# Mutating a helical minibinder against a glycosyl transferase

The starting design was a 67-residue minibinder that lay against its target, a glycosyl transferase, using its second and third helices. All structures here were predicted, and every statement about binding rests on computation from those models, not on measurement.

Target sequence: MPEFTVVIPARNEAKYLPTTLRALERQTRGPAQVIVVDNGSRDDTAAVARAWGAQVLPCPDRGVARARQLGLDAAHTDWVATTDADSTPVPEWLERLDAAAPGRVGLYGPMRFSGVSPALVKLSEVSYSAFLHVCRVLDKPNLGGANMAYSRRAAQLAGGYPLDVEAYEDVILGQALARLGDVAYVPGALVETSGRRLDQGLVPFLLQQYRNITGRTRGYFGDDRVPEPAPGPAGDRPDPARDSG

Starting binder: SERERLRRARAEFERVLREIEERARQGDPRYVKLYRRYRKLYEKFKDDPEPMRLLAELLADNYAAAQ

Predicted complex (target, then binder):
Amino acid sequence: MPEFTVVIPARNEAKYLPTTLRALERQTRGPAQVIVVDNGSRDDTAAVARAWGAQVLPCPDRGVARARQLGLDAAHTDWVATTDADSTPVPEWLERLDAAAPGRVGLYGPMRFSGVSPALVKLSEVSYSAFLHVCRVLDKPNLGGANMAYSRRAAQLAGGYPLDVEAYEDVILGQALARLGDVAYVPGALVETSGRRLDQGLVPFLLQQYRNITGRTRGYFGDDRVPEPAPGPAGDRPDPARDSG
Amino acid sequence: SERERLRRARAEFERVLREIEERARQGDPRYVKLYRRYRKLYEKFKDDPEPMRLLAELLADNYAAAQ
Repeated sequence: MPEFTVVIPARNEAKYLPTTLRALERQTRGPAQVIVVDNGSRDDTAAVARAWGAQVLPCPDRGVARARQLGLDAAHTDWVATTDADSTPVPEWLERLDAAAPGRVGLYGPMRFSGVSPALVKLSEVSYSAFLHVCRVLDKPNLGGANMAYSRRAAQLAGGYPLDVEAYEDVILGQALARLGDVAYVPGALVETSGRRLDQGLVPFLLQQYRNITGRTRGYFGDDRVPEPAPGPAGDRPDPARDSG
Repeated sequence: SERERLRRARAEFERVLREIEERARQGDPRYVKLYRRYRKLYEKFKDDPEPMRLLAELLADNYAAAQ
């Protein structure tokens, strides 16, 4: 049975992080390692994580990709799962990821949003699941950092997270993983995240997720073409791009 | 040396790949798929010591998972 390291990038999330960490305590299959990467927080984020007992890594450089990479580099288990500091995986999250892991290099699951009406919570879950399904039909599985897992060795072989982008580093890694092996959607591995990410409505949010897949920059351009971080699977922050090599 | 590390990684990869090939000849689609994928990946990484080492370890993990 594979063991998981859970990596959580966090910047100024002292308010939300305790709920996320409590969700990890409630897992039916506990993580072997929990890493919180403190991405230059000015609030009590690091102190909250330490008091809970997480391994805390400082990441003073701005950028979620660097934070995710530091967490990957510090993981010592065969599998790494990621979520965001404002997200609440279901109690069976790691158990269901673990059951799906054999023979695969990447895993991901659905999202839903909290802090909104019960009807919108369910609608967001269904709509996001439909978006992920379309991505799979198009052979472009969308692995978001709020709800993904992968083989540590496969991620290392893929070159890790791209550090030259401001967004969609998680989606880019997911696509590289899909070239190395099987990537599976795990419908029962649900993560609930903050509804603050739906500030302009569900349809604009989903369009931004699609743009994150298709709107990549070339990595050396400025950031005005980088999509804003998505609150869903990415948590933070993507392009069609030309690679240097 | 770097050349010696590469040779060891290739040898370990090839050993596991031969076991997978034998299982694939028995018709199990899991091993057929695994064999085809890793044969192609080998050509991409075979000349680079660290990628080749990671590839060999990844193959061994996936082979163990299939058993």

On binder helix 2, Lys33 and Arg37 formed salt bridges with the target's Asp182, and Arg37 also rested on Gly181. Leu41 packed against the target's Leu180, and Phe45 against its Leu157.

On binder helix 3, Leu54 covered the target's Gln156 and Leu157, Leu55 also met Leu157, and Leu58 sat on Val105 and Ala154. Glu57 and Asp61 paired with the target's Arg153, although Asp61 also lay near the like-charged Asp78. Ala65 rested on the target's Pro102.

Each variant was compared with the parent sequence, meaning the best design up to that point.

## The Leu157 patch and the Gly103 loop

The predicted consequence of L54T+N62D was much weaker binding. Binder Leu54 had covered the target's Gln156 and Leu157, while Asn62 only grazed the loop from Gly103 to Val105. The variant could not be placed reliably. A short, polar threonine would cover less of the patch, but the new charge at 62 may also have contributed.

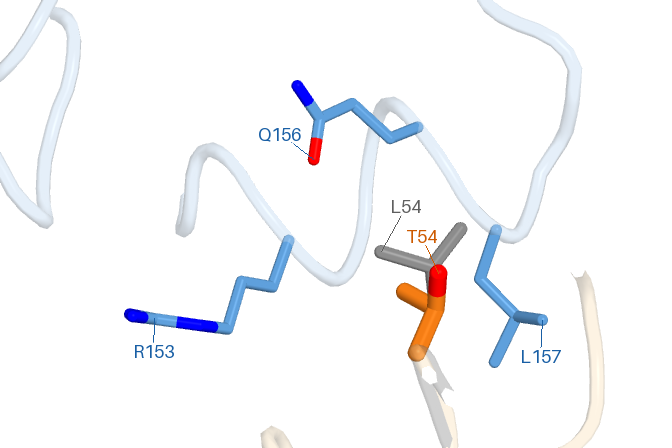
L54T overlaid on the parent pose near Arg153, Gln156 and Leu157, with the old side chain gray, the new one orange and target residues blue. Each close-up shows one of several predicted models, with close polar atoms joined by dashes; the text follows the consensus of the predictions, so the two can differ.

As far as binding the target went, Y38F+A65L was predicted to be strongly detrimental, and no convincing complex emerged. Binder Tyr38 had brushed the target's Leu180, and Ala65 had sat on Pro102. Either the tyrosine hydroxyl mattered more than that light contact implied, or leucine was too bulky beside the loop.

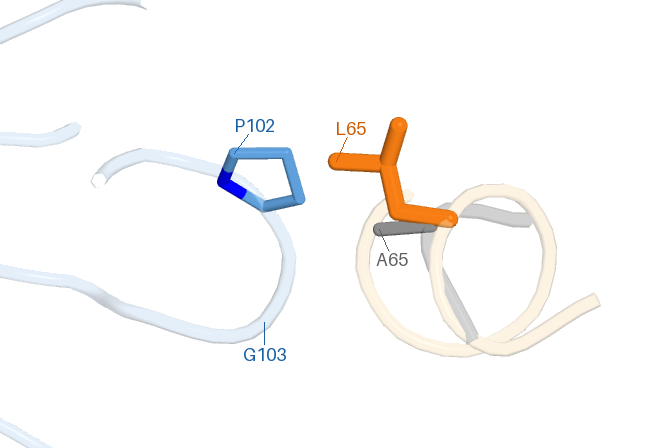
A65L overlaid on the parent pose beside target Pro102 and Gly103.

Modeling suggested that, upon F45Y+N62E, the binder lost affinity, and its placement became uncertain. Binder Phe45 had packed against the target's Leu157, where an added hydroxyl might be hard to satisfy. Position 62 again received an acid beside the Gly103 loop, so neither mutation could be blamed alone.

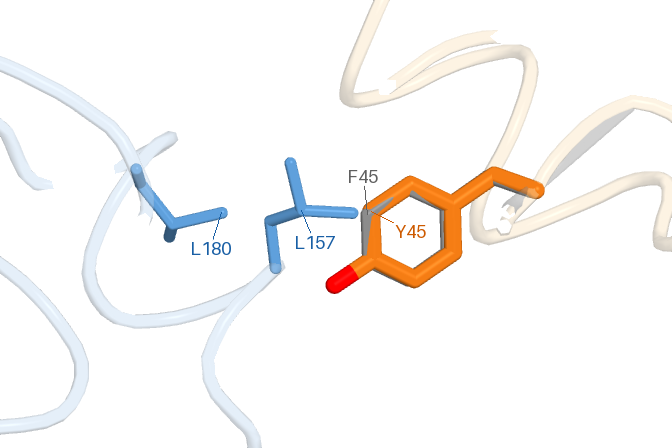
F45Y overlaid on the parent pose near target Leu157 and Leu180.

## Around Arg153 and Leu180

E57A+L58I resulted in much stronger predicted binding. Binder Glu57 had packed and formed a salt bridge with the target's Arg153, which Ala57 hardly reached. At 58, leucine had contacted Val105 and Ala154, whereas isoleucine packed against Arg153, Ala154 and Leu157. The binder's Arg53 also came near Arg153, a potentially repulsive pairing.

The salt bridge was evidently dispensable in this combination, as exposed ones often are, since water competes for both charges. The smaller side chain and the differently branched neighbor may together have seated helix 3 better, though their effects were not separated. This variant became the parent sequence.

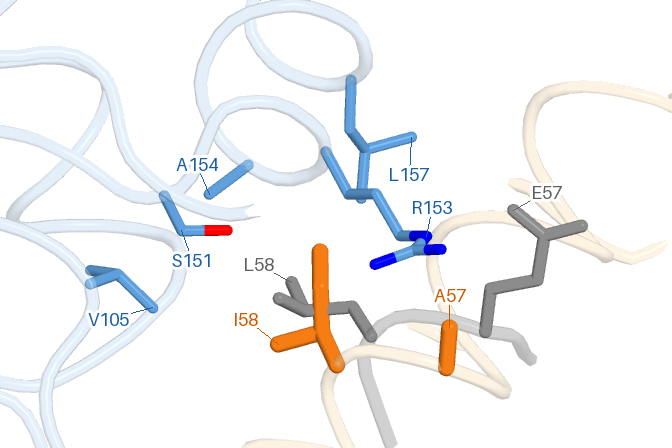
L58I and E57A with target Val105, Arg153, Ala154 and Leu157.

For binding, Y38L+A57T was computed to be highly detrimental, leaving no dependable pose. In the new parent, binder Tyr38 hydrogen-bonded to the backbone of the target's Leu180, which a leucine side chain cannot do. Ala57 had only skimmed Arg153, and threonine, being less suited to helices, may have added to the cost.

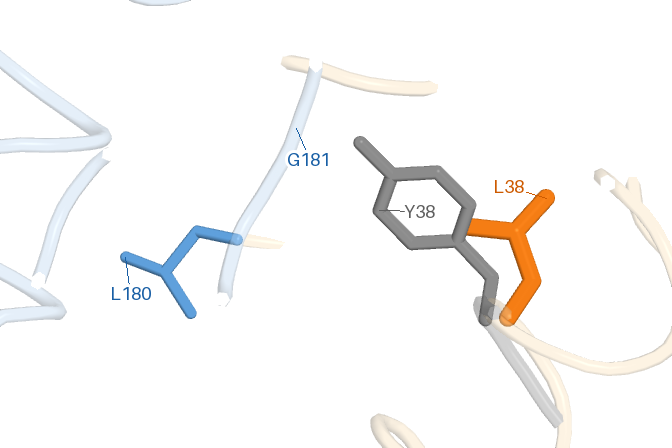
Y38L overlaid on the parent pose near target Leu180 and Gly181.

The models indicated that, with K33V+Y38Q, the binder lost much of its affinity and had no well-defined position. Valine removed the charge that binder Lys33 had offered the target's Asp182. Glutamine can donate a hydrogen bond, but it is shorter and more flexible than Tyr38 and may not have reached the Leu180 backbone.

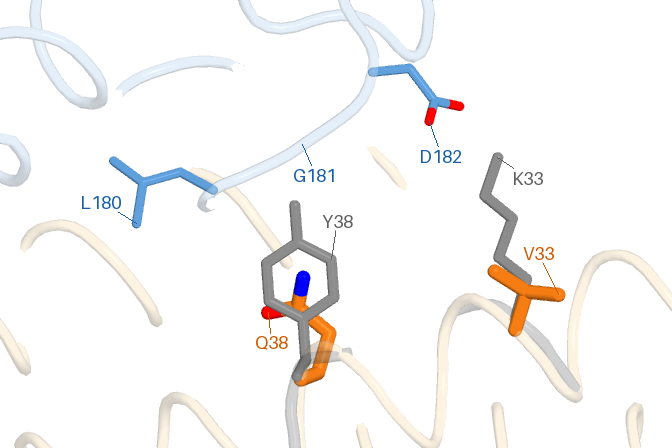
Y38Q and K33V overlaid on the parent pose near target Leu180, Gly181 and Asp182.

## The two ends of helix 3

The expected consequence of P51Q+N62A was stronger binding. Binder Pro51 had scarcely met the target's Leu157, while Gln51 packed against it. At the other end, Asn62 had been resting on Gly103, and Ala62 only grazed it. Ile58 also lost its packing against Arg153.

Glutamine's longer side chain may have extended the cover over Leu157, and alanine favors a helix more than asparagine does. Either could explain the gain. Both mutations joined E57A+L58I in the parent sequence.

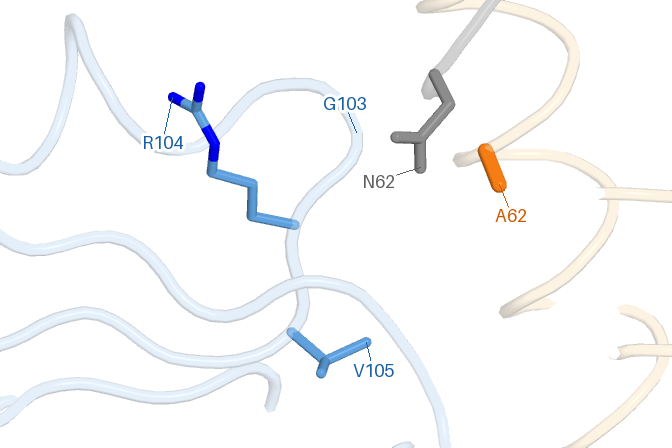
N62A beside target Gly103, Arg104 and Val105.

In terms of binding, F45W+A65T was predicted to be very detrimental, with no trustworthy pose. Binder Phe45 by then spanned the target's Leu157 and Leu180, a space that tryptophan might overfill. Ala65 had lightly touched Pro102 and Gly103, and threonine brought branching and a hydroxyl to that end of the helix.

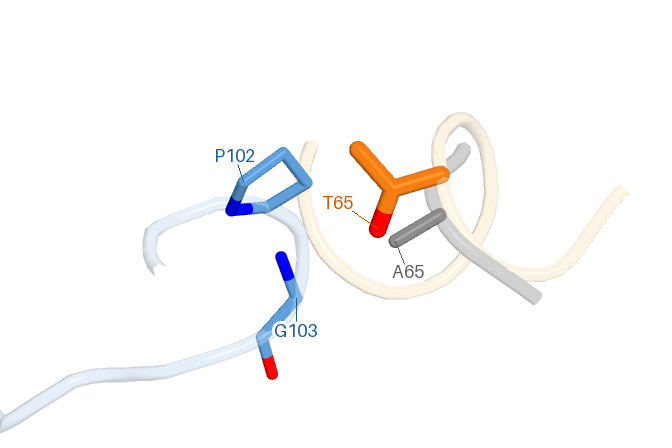
A65T overlaid on the parent pose beside target Pro102 and Gly103.

## The Asp182 loop and the neighboring hydrophobic face

Modeling suggested that R37E+Y38F cost the binder much of its affinity, and the complex became uncertain. Binder Arg37 had lain on the target's Gly181 and paired with Asp182, so glutamate would turn attraction into repulsion. Phenylalanine kept the ring of Tyr38 but could not hydrogen-bond to the Leu180 backbone.

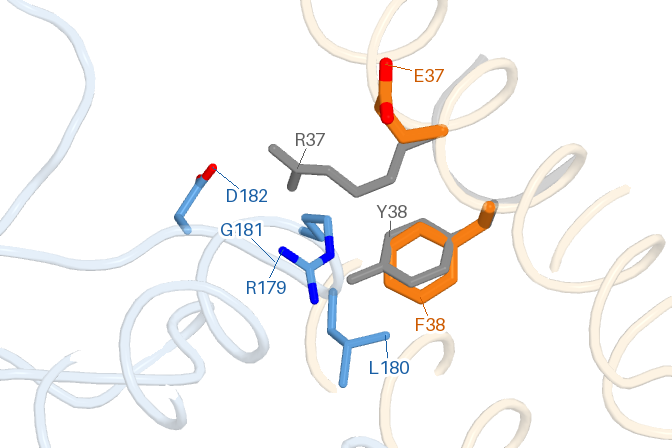
R37E and Y38F overlaid on the parent pose near target Arg179 through Asp182.

Y38R+L54E led to far weaker predicted binding and no reliable placement. Binder Leu54 had packed against the target's Arg153, Gln156 and Leu157. Glutamate might seem a good partner for Arg153, but it would also put a charge against Leu157. Arginine at 38, though a hydrogen-bond donor, would not necessarily reproduce tyrosine's geometry at Leu180.

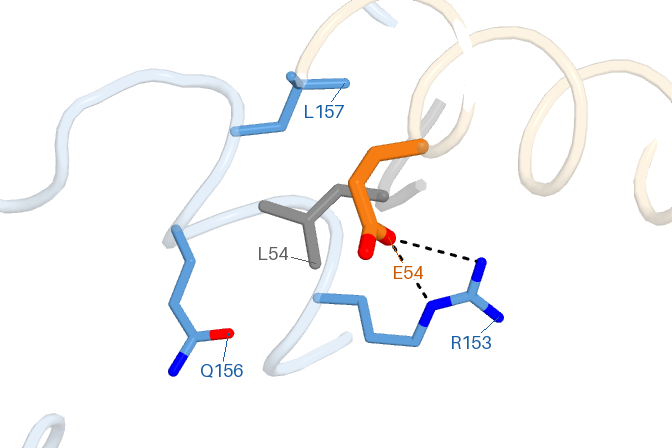
L54E with target Arg153, Gln156 and Leu157.

For target binding, R37Q+D61S was modeled as strongly detrimental, without a settled pose. Glutamine kept binder position 37 polar but could not form a salt bridge with the target's Asp182. Asp61 only brushed Gly103 in this parent, so the lost positive charge was the more obvious suspect, although it was not isolated.

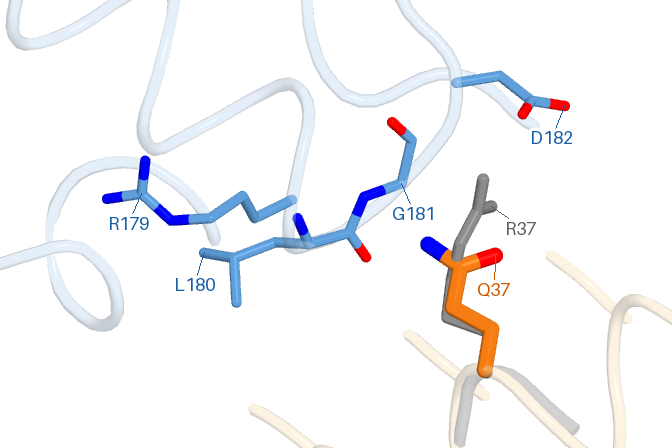
R37Q overlaid on the parent pose near target Arg179 through Asp182.

The calculations suggested that, upon R37M+R53Q, the binder lost a great deal of affinity and no longer docked convincingly. Replacing binder Arg53 removed a like charge near the target's Arg153, which in principle should help. Any such benefit was apparently outweighed, perhaps because methionine could mimic the stalk of Arg37 on Gly181 but not its pairing with Asp182.

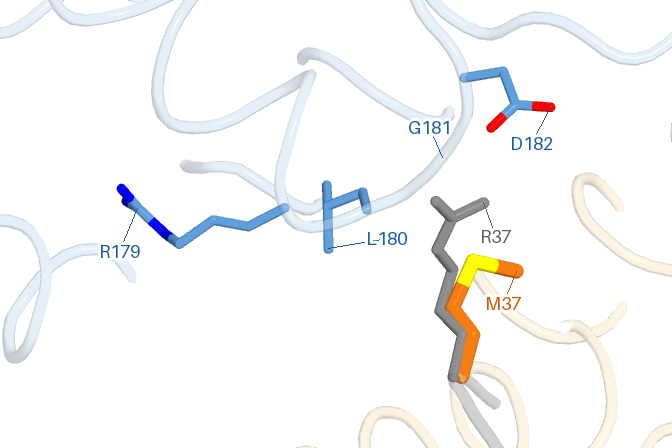
R37M overlaid on the parent pose near target Arg179 through Asp182.

## The center of the interface

The computed consequence of A57L+I58M was weaker binding. Binder Leu57 packed against the target's Arg153, which alanine had barely reached, and Met58 kept isoleucine's contacts with Ala154 and Leu157. However, Tyr38 lost its hydrogen bond to the Leu180 backbone. The longer side chains may have shifted the binder enough to disturb helix 2, so added local packing did not mean a better interface.

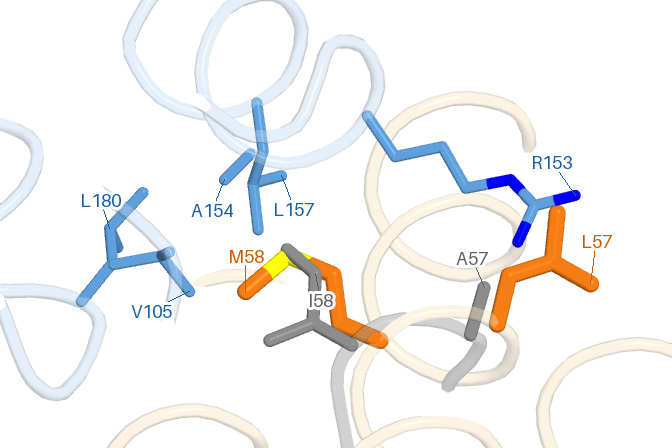
I58M and A57L with target Val105, Arg153, Ala154, Leu157 and Leu180.

As for binding, L41D+I58W was expected to be severely detrimental, and the model gave no credible pose. Aspartate put a charge where binder Leu41 had packed against the target's Leu180. Tryptophan demanded much more room than Ile58 had occupied on Ala154 and Leu157. Either could plausibly have disrupted the interface.

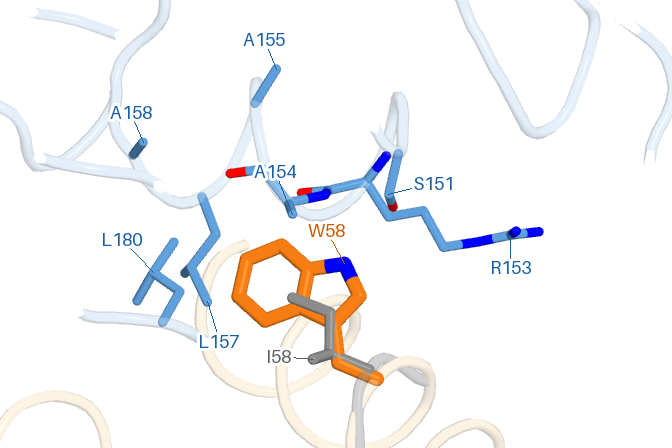
I58W overlaid on the parent pose near target Arg153, Ala154, Leu157 and Leu180.

## Gly181, Asp182 and the helix 3 face

Modeling indicated that, with R37M+L54Q, the binder lost affinity sharply and could not be positioned with confidence. Methionine again removed the charge facing the target's Asp182. Glutamine is close to leucine in size, but it brought a polar amide to where binder Leu54 had covered Arg153, Gln156 and Leu157.

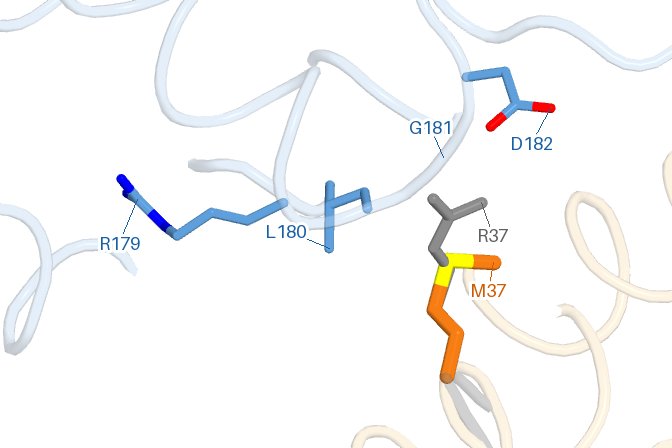
R37M overlaid on the parent pose beside target Gly181 and Asp182.

The outcome of R37M+A62Y was much weaker predicted binding, again with an uncertain pose. Binder Ala62 had just touched the target's Gly103, and a tyrosine ring might have crowded that loop. R37M had now fared badly with three different partners, which pointed toward the lost Asp182 salt bridge without proving it responsible.

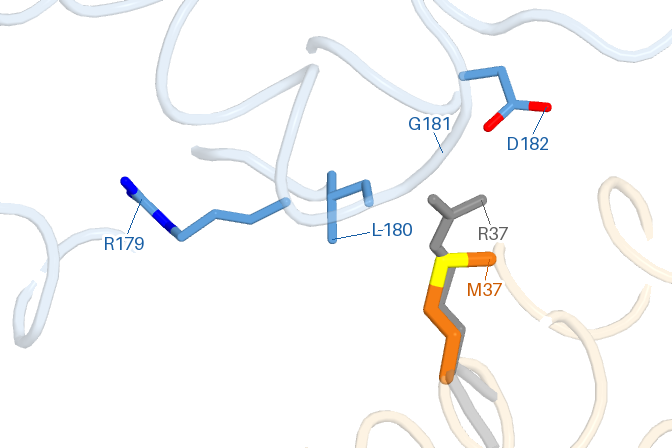
R37M overlaid on the parent pose near target Leu180, Gly181 and Asp182.

Where binding was concerned, Q51R+L54A was predicted to be strongly detrimental. Binder Arg51 packed against the target's Leu157, as glutamine had. Ala54, however, only skimmed Arg153 and gave up leucine's contacts with Gln156 and Leu157. Elsewhere, Phe45 came off Leu180 and Ile58 came off Leu157.

Binder Asp61 gained a hydrogen bond to the Gly103 backbone, and Arg53 no longer lay near Arg153, but these changes did not compensate. The likeliest reading was that shrinking position 54 loosened the hydrophobic packing, although Arg51 may have played a part.

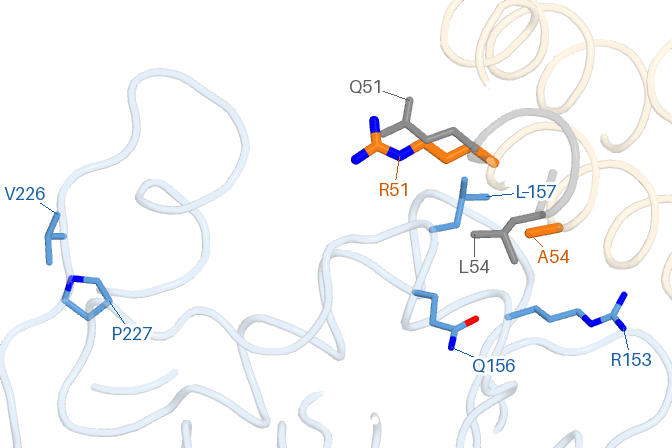
Q51R and L54A with target Arg153, Gln156, Leu157, Val226 and Pro227.

The models suggested that, upon R37S+L55D, the binder lost much of its affinity, with no clear pose. Serine lacked the reach and charge that binder Arg37 had brought to the target's Gly181 and Asp182. Aspartate replaced Leu55 beside the target's Leu157, where shedding water from a charged group would be costly.

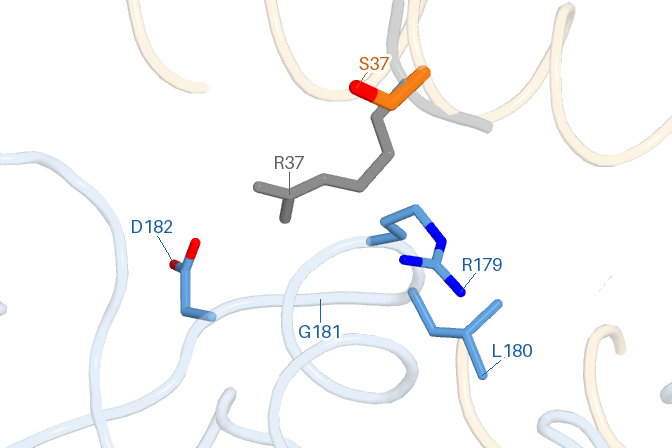
R37S overlaid on the parent pose near target Arg179 through Asp182.

## What the target asks of a binder

The best design carried P51Q+E57A+L58I+N62A. Its predicted binding was far stronger than that of the starting design, and its interface was modeled with confidence.

Final binder: SERERLRRARAEFERVLREIEERARQGDPRYVKLYRRYRKLYEKFKDDPEQMRLLAAILADAYAAAQ

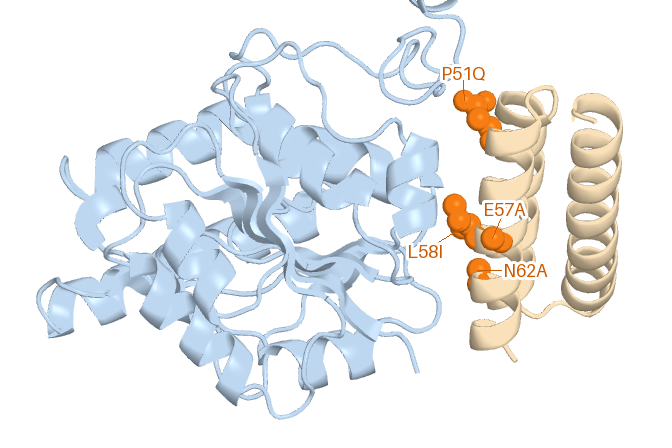
The final complex, with the target pale blue, the binder pale orange and side chains that differ from the start as orange spheres.

Because mutations came in pairs, the preferences at single positions remain inferences. The predictions favored a close-fitting hydrophobic face over the target's Ala154, Leu157 and Leu180, built from binder Leu41, Phe45, Leu54, Leu55 and Ile58, with Gln51 at its edge. Variants that put charged, polar, much smaller or bulkier side chains at those five hydrophobic positions all scored worse.

Beside that face, the models favored long, positive side chains at binder positions 33 and 37 for the target's Asp182, and tyrosine at 38 for the Leu180 backbone. Every variant that replaced Arg37 or Tyr38 fell far behind, while Lys33 was changed only once.

At binder positions 57, 62 and 65, the predictions favored alanine, and the best design had no salt bridge to the target's Arg153. They argued against acids or bulk beside the target's Gly103 loop, and against extra packing that comes at the expense of the Tyr38 hydrogen bond.